# Tuning a nanobody against a TonB C-terminal domain-containing protein

The target, a TonB C-terminal domain-containing protein from Sphingomonadales: MSRLAALLLMTGGFTAPAPPPQQTATIDWSSLPDLPYRAPPRLSRDMHDFAFREARSRSCPIADPNSGQWRMQVDIAVLVDGSGVVRVAVPRAIDCPTVEQYAAGLATAFAQNNLLPRESRTPQWYRTSLSFAWPQ

The starting nanobody: QVQLAESGGGLVQPGGSLRLSCSASGGISSFIFMGWYRQAPGKQRELVASIFIVLGDKTNYADSVKGRFTISRDNVEKRVYLEMNNLKPEDTAVYYCNALDISGEYWGQGTQVTVSS

Backbone model:
């Protein structure tokens, strides 16, 4: 009685939060749970090469020039609906828009049919990260 | 294996227009990224325009072509287009179609664009 009544009250009083595409600057990155991949993605050599090529052509900031290796990590917030589909992917700004967008696209593609079952049927925000490095 | 094919290059006068087309043998809906690069003689290849298909067709342009070039796609025709307006002699180059999916990166053979009076 209490659990069913509580669920009805919670579902009747609240709708799932709308994804806030215009609120990308307000994401609390530290609070997001990790995206639960079924199979952890691996970046291919071609993916690293593309990210480096675009970062170099756009003169994006270099995270670690002392090692002789270019590196760039992109955090991506992803909104996953109750059926496991990524509806929104928002890269964290790192002053390299092309690599940011590429990482968001990769995260969306890696998540496709590749998420562990989740308990909630409401849309939920997760975090994932992709780290590019060159040379490989 | 994915194969990309470009068409629509040619000779045009300054101020003219061309429309490049790129087809993909397996369609374009699975690509993360498609883009147009160009390479003039003696210069490095550069990204001109791109579309991130997985992100709802987010587009990007090089500063040198912003406002003159438009990238678009058509899933039914399995094509990506580059509409080039107000062409200038510095747009003269071989233009290459590029695409990426989870499996790899693909390039077309290139199409020549020459802007000359």
């Amino acid at each position: 009685m209490s659990r069913l009544a509580a669920l009805l009250l919670m579902t009747g009083g609240f709708t799932a939060p709308a994804p806030p595409p215009q609120q990308t600057a307000t994401i609390d990155w530290s609070s997001l749970p990790d995206l639960p991949y079924r199979a952890p993605p691996r970046l291919s050599r071609d993916m690293h090469d593309f990210a480096f090529r675009e970062a170099r052509s756009r003169s994006c900031p270099i995270a670690d020039p002392n090692s002789g290796q270019w590196r760039m990590q992109v955090d991506i917030a992803v909104l996953v609906d109750g059926s496991g589909v990524v509806r929104v992917a928002v890269p964290r700004a790192i002053d390299c828009p092309t690599v940011e967008q590429y990482a968001a696209g990769l995260a969306t593609a890696f998540a496709q049919n590749n998420l562990l079952p989740r308990e909630s049927r409401t849309p939920q925000w997760y975090r994932t990260s992709l780290s590019f490095a060159w040379p490989q | 294996q994915v194969q990309l094919a470009e068409s629509g290059g040619g000779l045009v006068q300054p101020g003219g227009s061309l429309r490049l087309s790129c087809s993909a043998s397996g369609g374009i809906s699975s690509f993360i990224f498609m883009g147009w690069y160009r390479q003039a003689p003696g210069k490095q290849r550069e990204l001109v325009a791109s579309i991130f298909i997985v992100l709802g067709d987010k587009t990007n342009y090089a500063d040198s072509v912003k406002g003159r070039f438009t990238i678009s796609r058509d899933n039914v025709e399995k094509r990506v287009y580059l509409e080039m307006n107000n062409l200038k002699p510095e747009d003269t180059a071989v233009y290459y179609c590029n695409a990426l999916d989870i499996s790899g990166e693909y390039w077309g053979q290139g199409t020549q664009v020459t802007v000359s009076s």

The site is mostly helical. One stretch of the target presents Asp46, Met47, Phe50, Arg53 and Glu54. Another runs from Thr98 to Phe110, with bulky Tyr102 near small Ala104, Gly105 and Ala109.

All structures and binding outcomes here come from computation, not experiment. Numbering is sequential along each chain, with no antibody scheme. Each candidate mutates the reference, the best nanobody so far, and is compared with it.

## Leu100Phe + Asp101Gln

What happens when CDR3 gains a ring and loses a charge?

Result: The candidate is expected to be a much weaker binder. Leu100 packs against target Phe50 and Tyr102, while Asp101 only grazes target Met47. The mutant has no reliable docked structure, leaving the cause unclear.

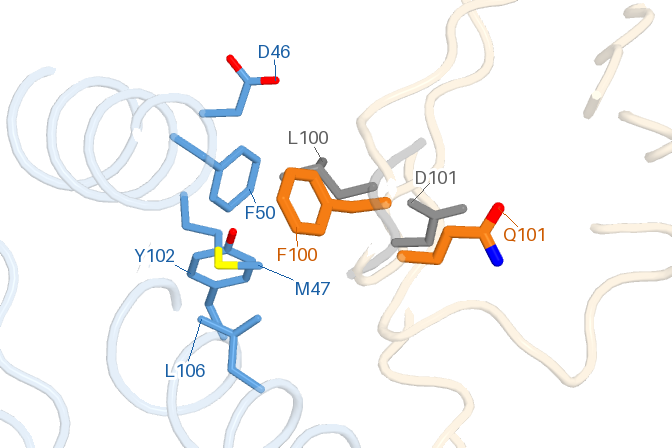
Leu100Phe + Asp101Gln near target Phe50 and Tyr102, with old side chains gray, new ones orange and target residues blue. Each close-up shows one of several predicted models, with close polar atoms joined by dashes; the text follows the consensus of the predictions, so the two can differ.

## Val54Arg + Ile102Asn

How do polar residues fare in CDR2 and CDR3?

Result: Expect a much weaker binder, with no dependable placement. Val54 covers target Gly105 and Thr108, and Ile102 meets target Met47, Ala109 and Phe110. These largely nonpolar surfaces probably compensate polar groups poorly for shedding water.

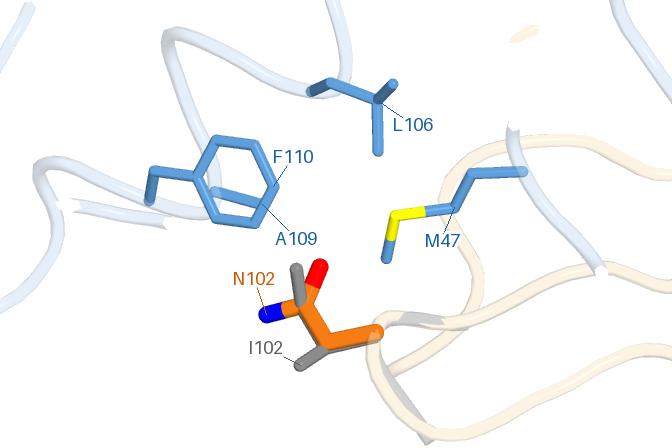
Ile102Asn overlaid on the reference pose, near target Met47, Ala109 and Phe110.

## Leu55Tyr + Ile102Tyr

What about tyrosines in those two loops?

Result: A much weaker binder is expected, and its docking is uncertain. Leu55 lies against target Gln101, Ala104 and Gly105. A rigid ring may fit badly there, or in Ile102's place beside target Phe110.

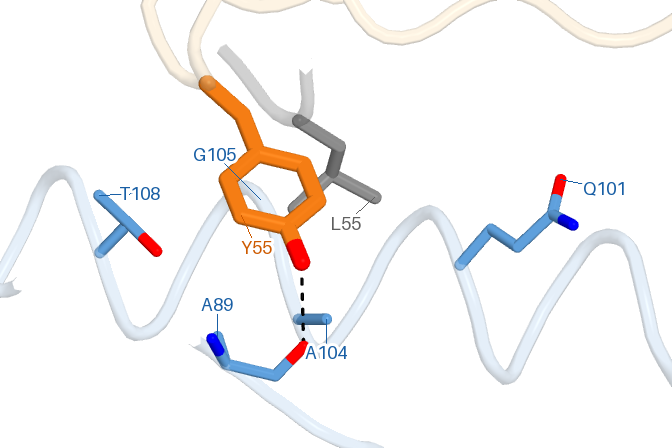
Leu55Tyr near target Gln101, Ala104 and Gly105.

## Phe33Tyr + Leu55Asp

What follows from a hydroxyl in CDR1 and an acid in CDR2?

Result: This candidate is expected to be a much stronger binder and becomes the reference. Tyr33 keeps the packing on target Phe50, while Asp55 trades leucine's contacts for target Val88. The binder's Phe52 gains target Phe50 and Thr98, though its Tyr37 loses a hydrogen bond to target Glu54. Neither mutation can be credited alone.

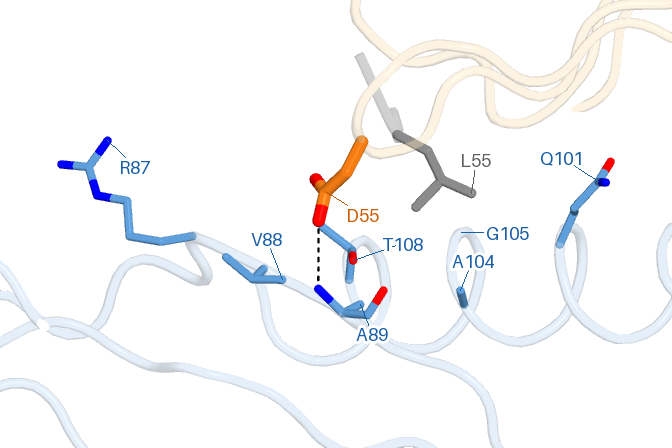
Leu55Asp near target Val88, Gln101 and Ala104.

## Ile32Asn + Tyr33Val

How does CDR1 respond to an amide and a smaller side chain?

Result: We expect a much weaker binder, with no convincing complex. Ile32 rests on target Tyr102, Gly105 and Leu106, a greasy patch that probably suits asparagine poorly. Valine also lacks the ring Tyr33 sets against target Phe50.

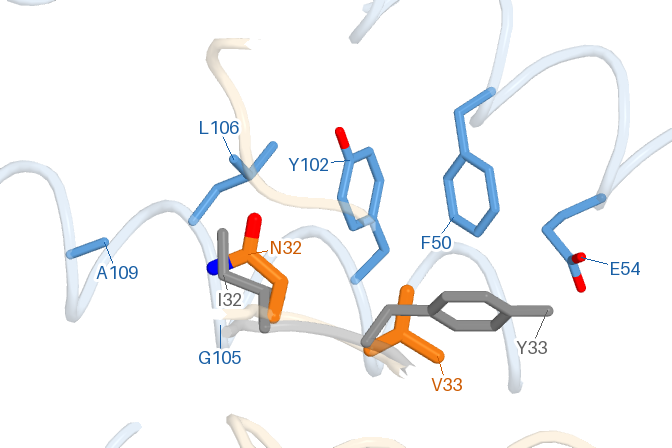
Ile32Asn + Tyr33Val overlaid on the reference pose, near target Phe50, Tyr102 and Leu106.

## Ile53Pro + Ile102Leu

What do a CDR2 proline and a shifted CDR3 branch do?

Result: The pair is expected to make a stronger binder and is carried forward. Leu102 keeps target Met47 and Phe110 and adds Ala109, suggesting a closer fit. Binder position 53 has no lasting contact either way, though proline might stiffen the loop.

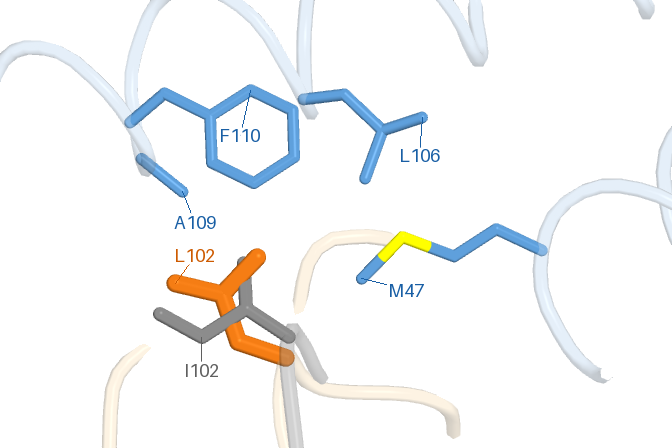
Ile102Leu near target Met47, Ala109 and Phe110.

## Val54Gln + Leu100Gln

How do glutamines compare in CDR2 and CDR3?

Result: The expectation is a weaker binder. Binder position 54 moves from target Ala104 to Gly105 and Thr108. Gln100 touches and hydrogen-bonds to target Tyr102 but loses Phe50, perhaps a poor trade. The binder's Glu105 gains packing and a backbone hydrogen bond with target Asp46, bringing like charges together.

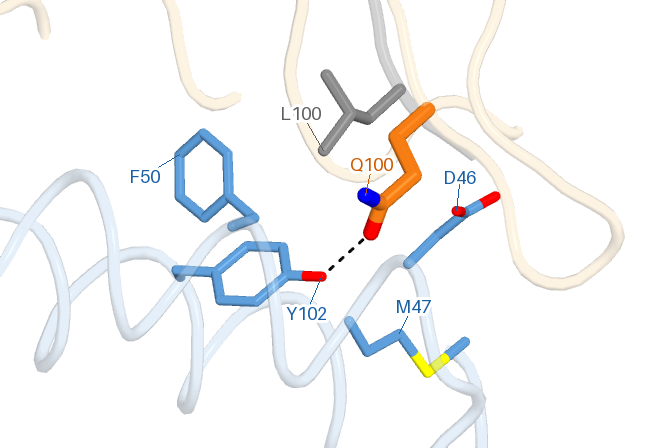
Leu100Gln near target Phe50 and Tyr102.

## Tyr33Ser + Glu105Leu

What if CDR1 loses a ring and CDR3 an acid?

Result: This should be a much weaker binder by prediction, and it finds no settled position. Serine is probably too short to cover target Phe50, and leucine cannot form Glu105's salt bridge with target Arg53.

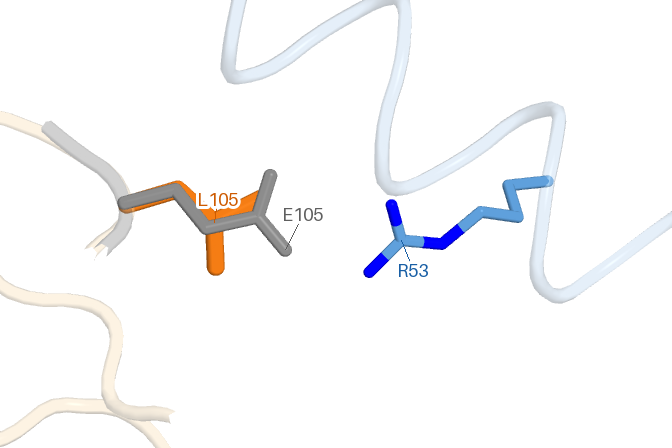
Glu105Leu overlaid on the reference pose, near target Arg53.

## Ser30Arg + Tyr33Asn

What comes of a charge and an amide in CDR1?

Result: It is expected to be a much weaker binder. Neither Ser30 nor Arg30 holds a contact, while Asn33 only brushes target Phe50. The lost ring is the likelier cause, even though the binder's Tyr37 regains its hydrogen bond to target Glu54.

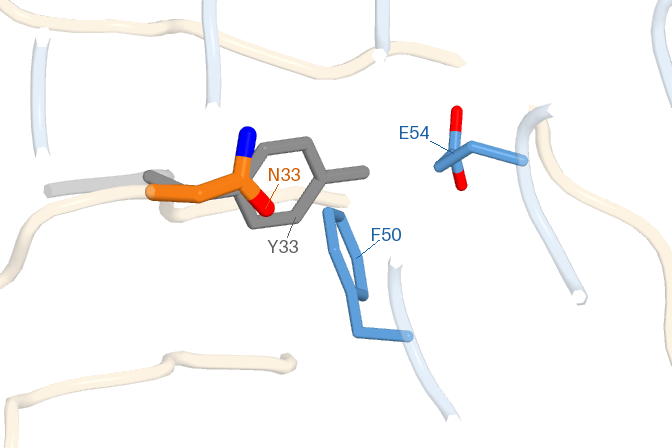
Tyr33Asn near target Phe50 and Glu54.

## Phe52Met + Leu100Ala

How do a flexible CDR2 residue and a small CDR3 residue perform?

Result: A much weaker binder is expected, without a trustworthy docking. Phe52 touches target Phe50, Thr98, Gln101 and Tyr102, sharing the aromatic pair with Leu100. Both replacements remain nonpolar, so shape and size probably matter.

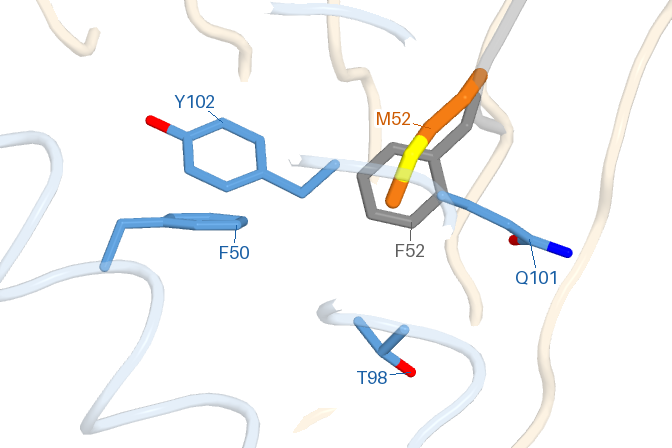
Phe52Met near target Phe50, Gln101 and Tyr102.

## Phe52Glu + Leu100Gln

What if the same positions turn polar?

Result: Expect a much weaker binder whose placement is unresolved. Gln100 still docked in an earlier pairing, so suspicion falls on Glu52, which would put a charge beside target Phe50 and Tyr102.

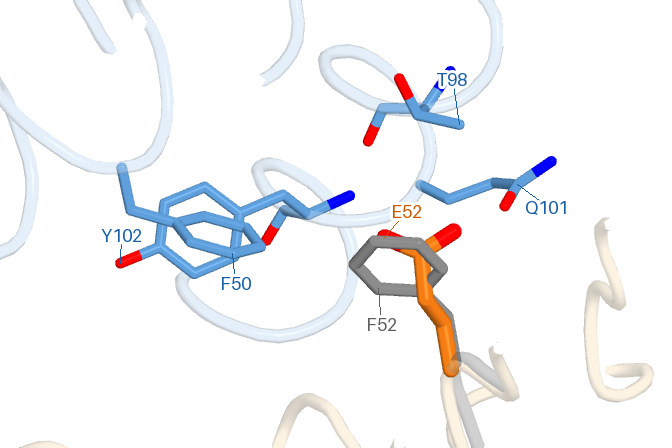
Phe52Glu overlaid on the reference pose, near target Phe50 and Tyr102.

## Ile32Leu + Phe52Leu

How do leucines fare in CDR1 and CDR2?

Result: The candidate is expected to be a much weaker binder, with no clear docked arrangement. Ile32 and Phe52 both lean on target Tyr102, and leucine may match neither the branching of one nor the flat face of the other.

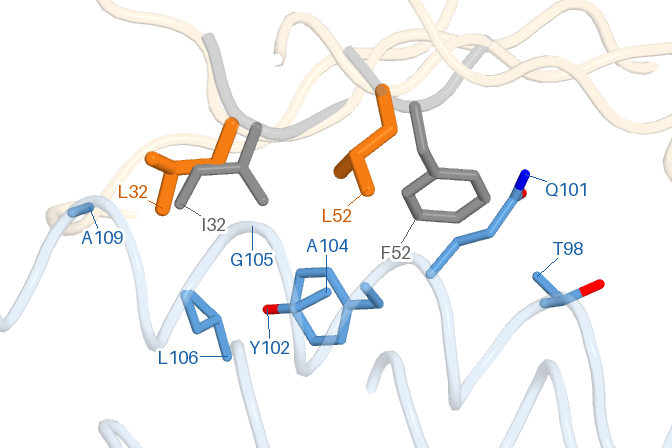
Ile32Leu + Phe52Leu near target Gln101, Tyr102 and Leu106.

## Phe52Leu + Glu105Asp

What about that CDR2 leucine with a shorter CDR3 acid?

Result: We expect a much weaker binder, again without a reliable complex. Phe52's ring no longer covers target Tyr102, and aspartate, though still negative, may fall short of target Arg53.

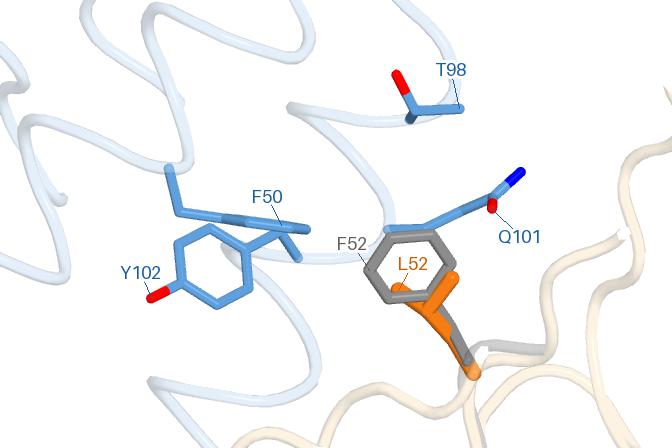
Phe52Leu overlaid on the reference pose, near target Phe50 and Tyr102.

## Ile32Asn + Phe52Gln

What do amides in CDR1 and CDR2 bring?

Result: They are expected to give a much weaker binder of uncertain position. Both replace nonpolar packing around target Tyr102, where an amide may struggle to find hydrogen-bond partners.

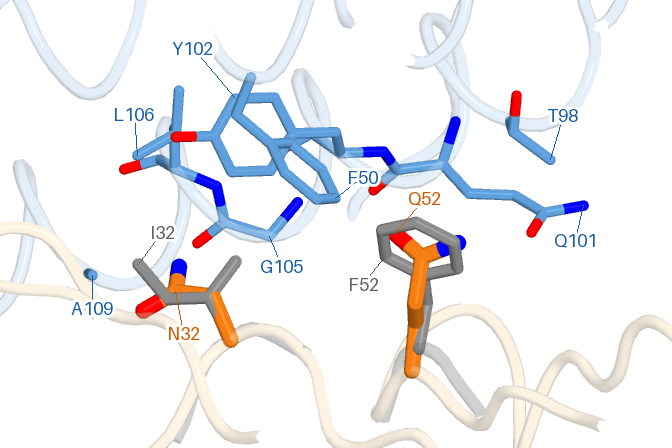
Ile32Asn + Phe52Gln overlaid on the reference pose, near target Tyr102 and Leu106.

## Tyr33Phe + Leu100Phe

How do phenylalanines compare in CDR1 and CDR3?

Result: A weaker binder is expected. Phe33 still meets target Phe50. Phe100 keeps that residue too and picks up target Asp46 and Met47, but leaves target Tyr102. That shift or the missing hydroxyl could be responsible.

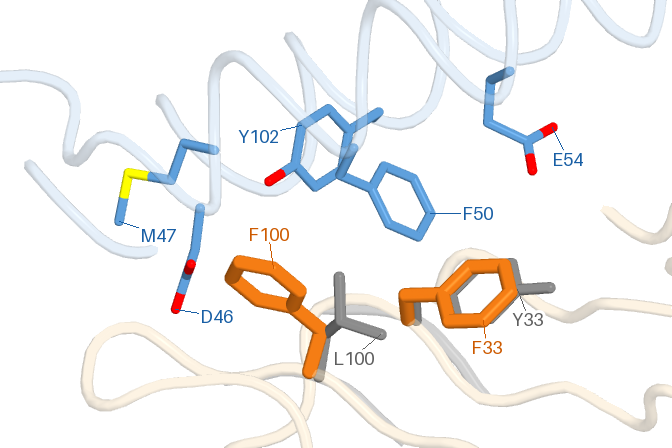
Tyr33Phe + Leu100Phe near target Met47, Phe50 and Tyr102.

## Ile32Pro + Tyr33Phe

What happens with proline and phenylalanine side by side in CDR1?

Result: Expect a much weaker binder with no dependable docking. Earlier designs docked with Phe33, pointing toward proline, which may bend the loop and give up Ile32's packing on target Tyr102 and Leu106.

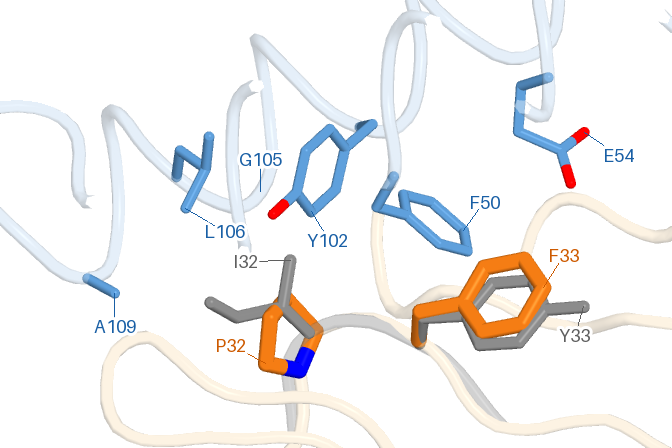
Ile32Pro + Tyr33Phe overlaid on the reference pose, near target Phe50, Tyr102 and Leu106.

## Val54Leu + Asp55Leu

What do adjacent leucines do in CDR2?

Result: This is expected to be a stronger binder and becomes the reference. Leu54 trades target Ala104 for Gly105, Thr108 and Ala109. Leu55 packs on target Gln101 and Ala104, whereas aspartate only grazed Val88 and Ala89. The small helix residues plausibly leave room for nonpolar bulk. The binder's Tyr37 regains its hydrogen bond to target Glu54, while its Phe52 loses target Phe50 and Thr98.

Leucine's return at 55 hints that Tyr33 drove the earlier gain, though the surroundings have changed.

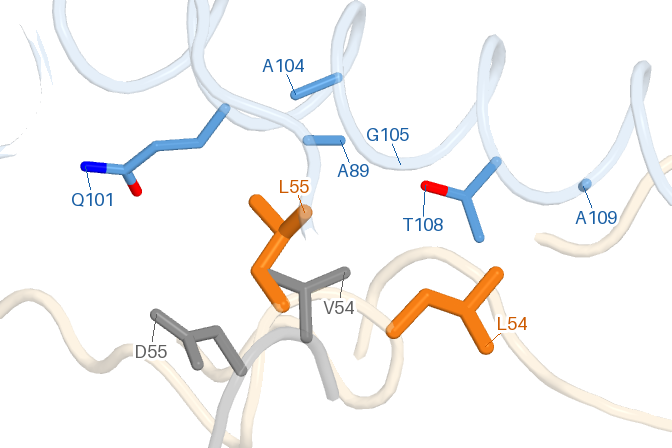
Val54Leu + Asp55Leu near target Ala104, Gly105 and Thr108, with the old binder overlaid on the new pose.

## Phe52Leu + Leu100Ala

What follows from smaller nonpolar residues in CDR2 and CDR3?

Result: The expectation is a much weaker binder, with no convincing placement. Phe52 packs on target Gln101 and Tyr102, and Leu100 on target Phe50 and Tyr102. Shrinking both probably leaves gaps.

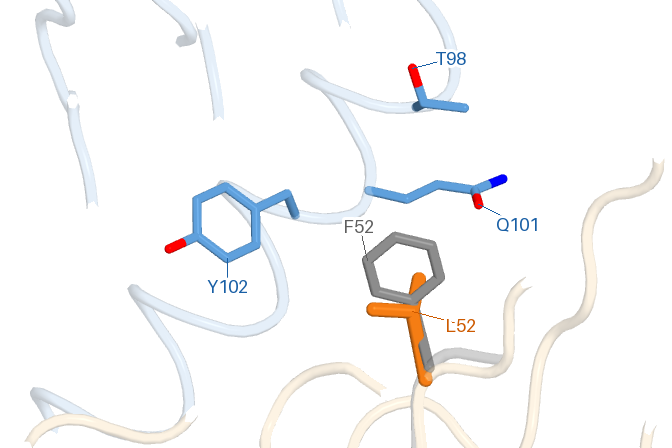
Phe52Leu near target Thr98, Gln101 and Tyr102.

## What this target wants

The best design carries Phe33Tyr + Ile53Pro + Val54Leu + Ile102Leu. It has a confidently modelled interface and is expected to be a much stronger binder than the start.

Its sequence: QVQLAESGGGLVQPGGSLRLSCSASGGISSFIYMGWYRQAPGKQRELVASIFPLLGDKTNYADSVKGRFTISRDNVEKRVYLEMNNLKPEDTAVYYCNALDLSGEYWGQGTQVTVSS

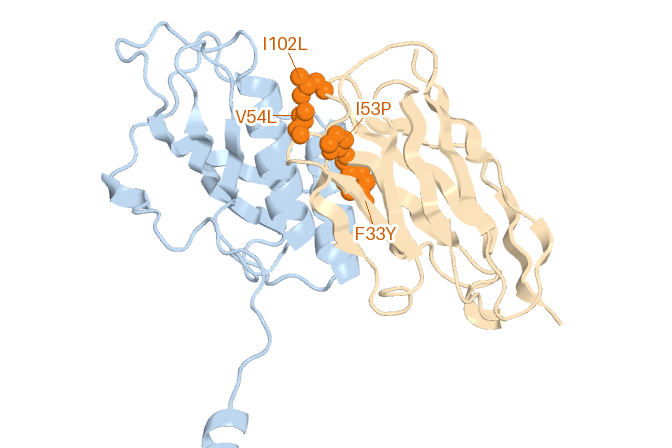
The final complex, with the target pale blue, the binder pale orange and side chains that differ from the start as orange spheres.

The predictions favor close nonpolar packing around target Phe50 and Tyr102. On the binder, that means a ring at 33, probably best as tyrosine, along with Ile32, Phe52 and Leu100. Leucines at 54 and 55 suit the target helix from Gln101 to Ala109, although 55 also tolerates aspartate. The binder's Leu102 covers target Ala109 and Phe110.

Polar contacts complete the modelled interface. The binder's Glu105 forms a salt bridge with target Arg53, and its Asn98, Tyr37 and Asn60 hydrogen-bond to target Arg53, Glu54 and Gln101, respectively.

Mutations always came in pairs, so single-position lessons remain inferences. Still, the predictions favor keeping Ile32, Phe52 and Glu105, and avoiding small residues at binder positions 33 and 100, polar ones at 54, 100 and 102, and rings at 100 and 102.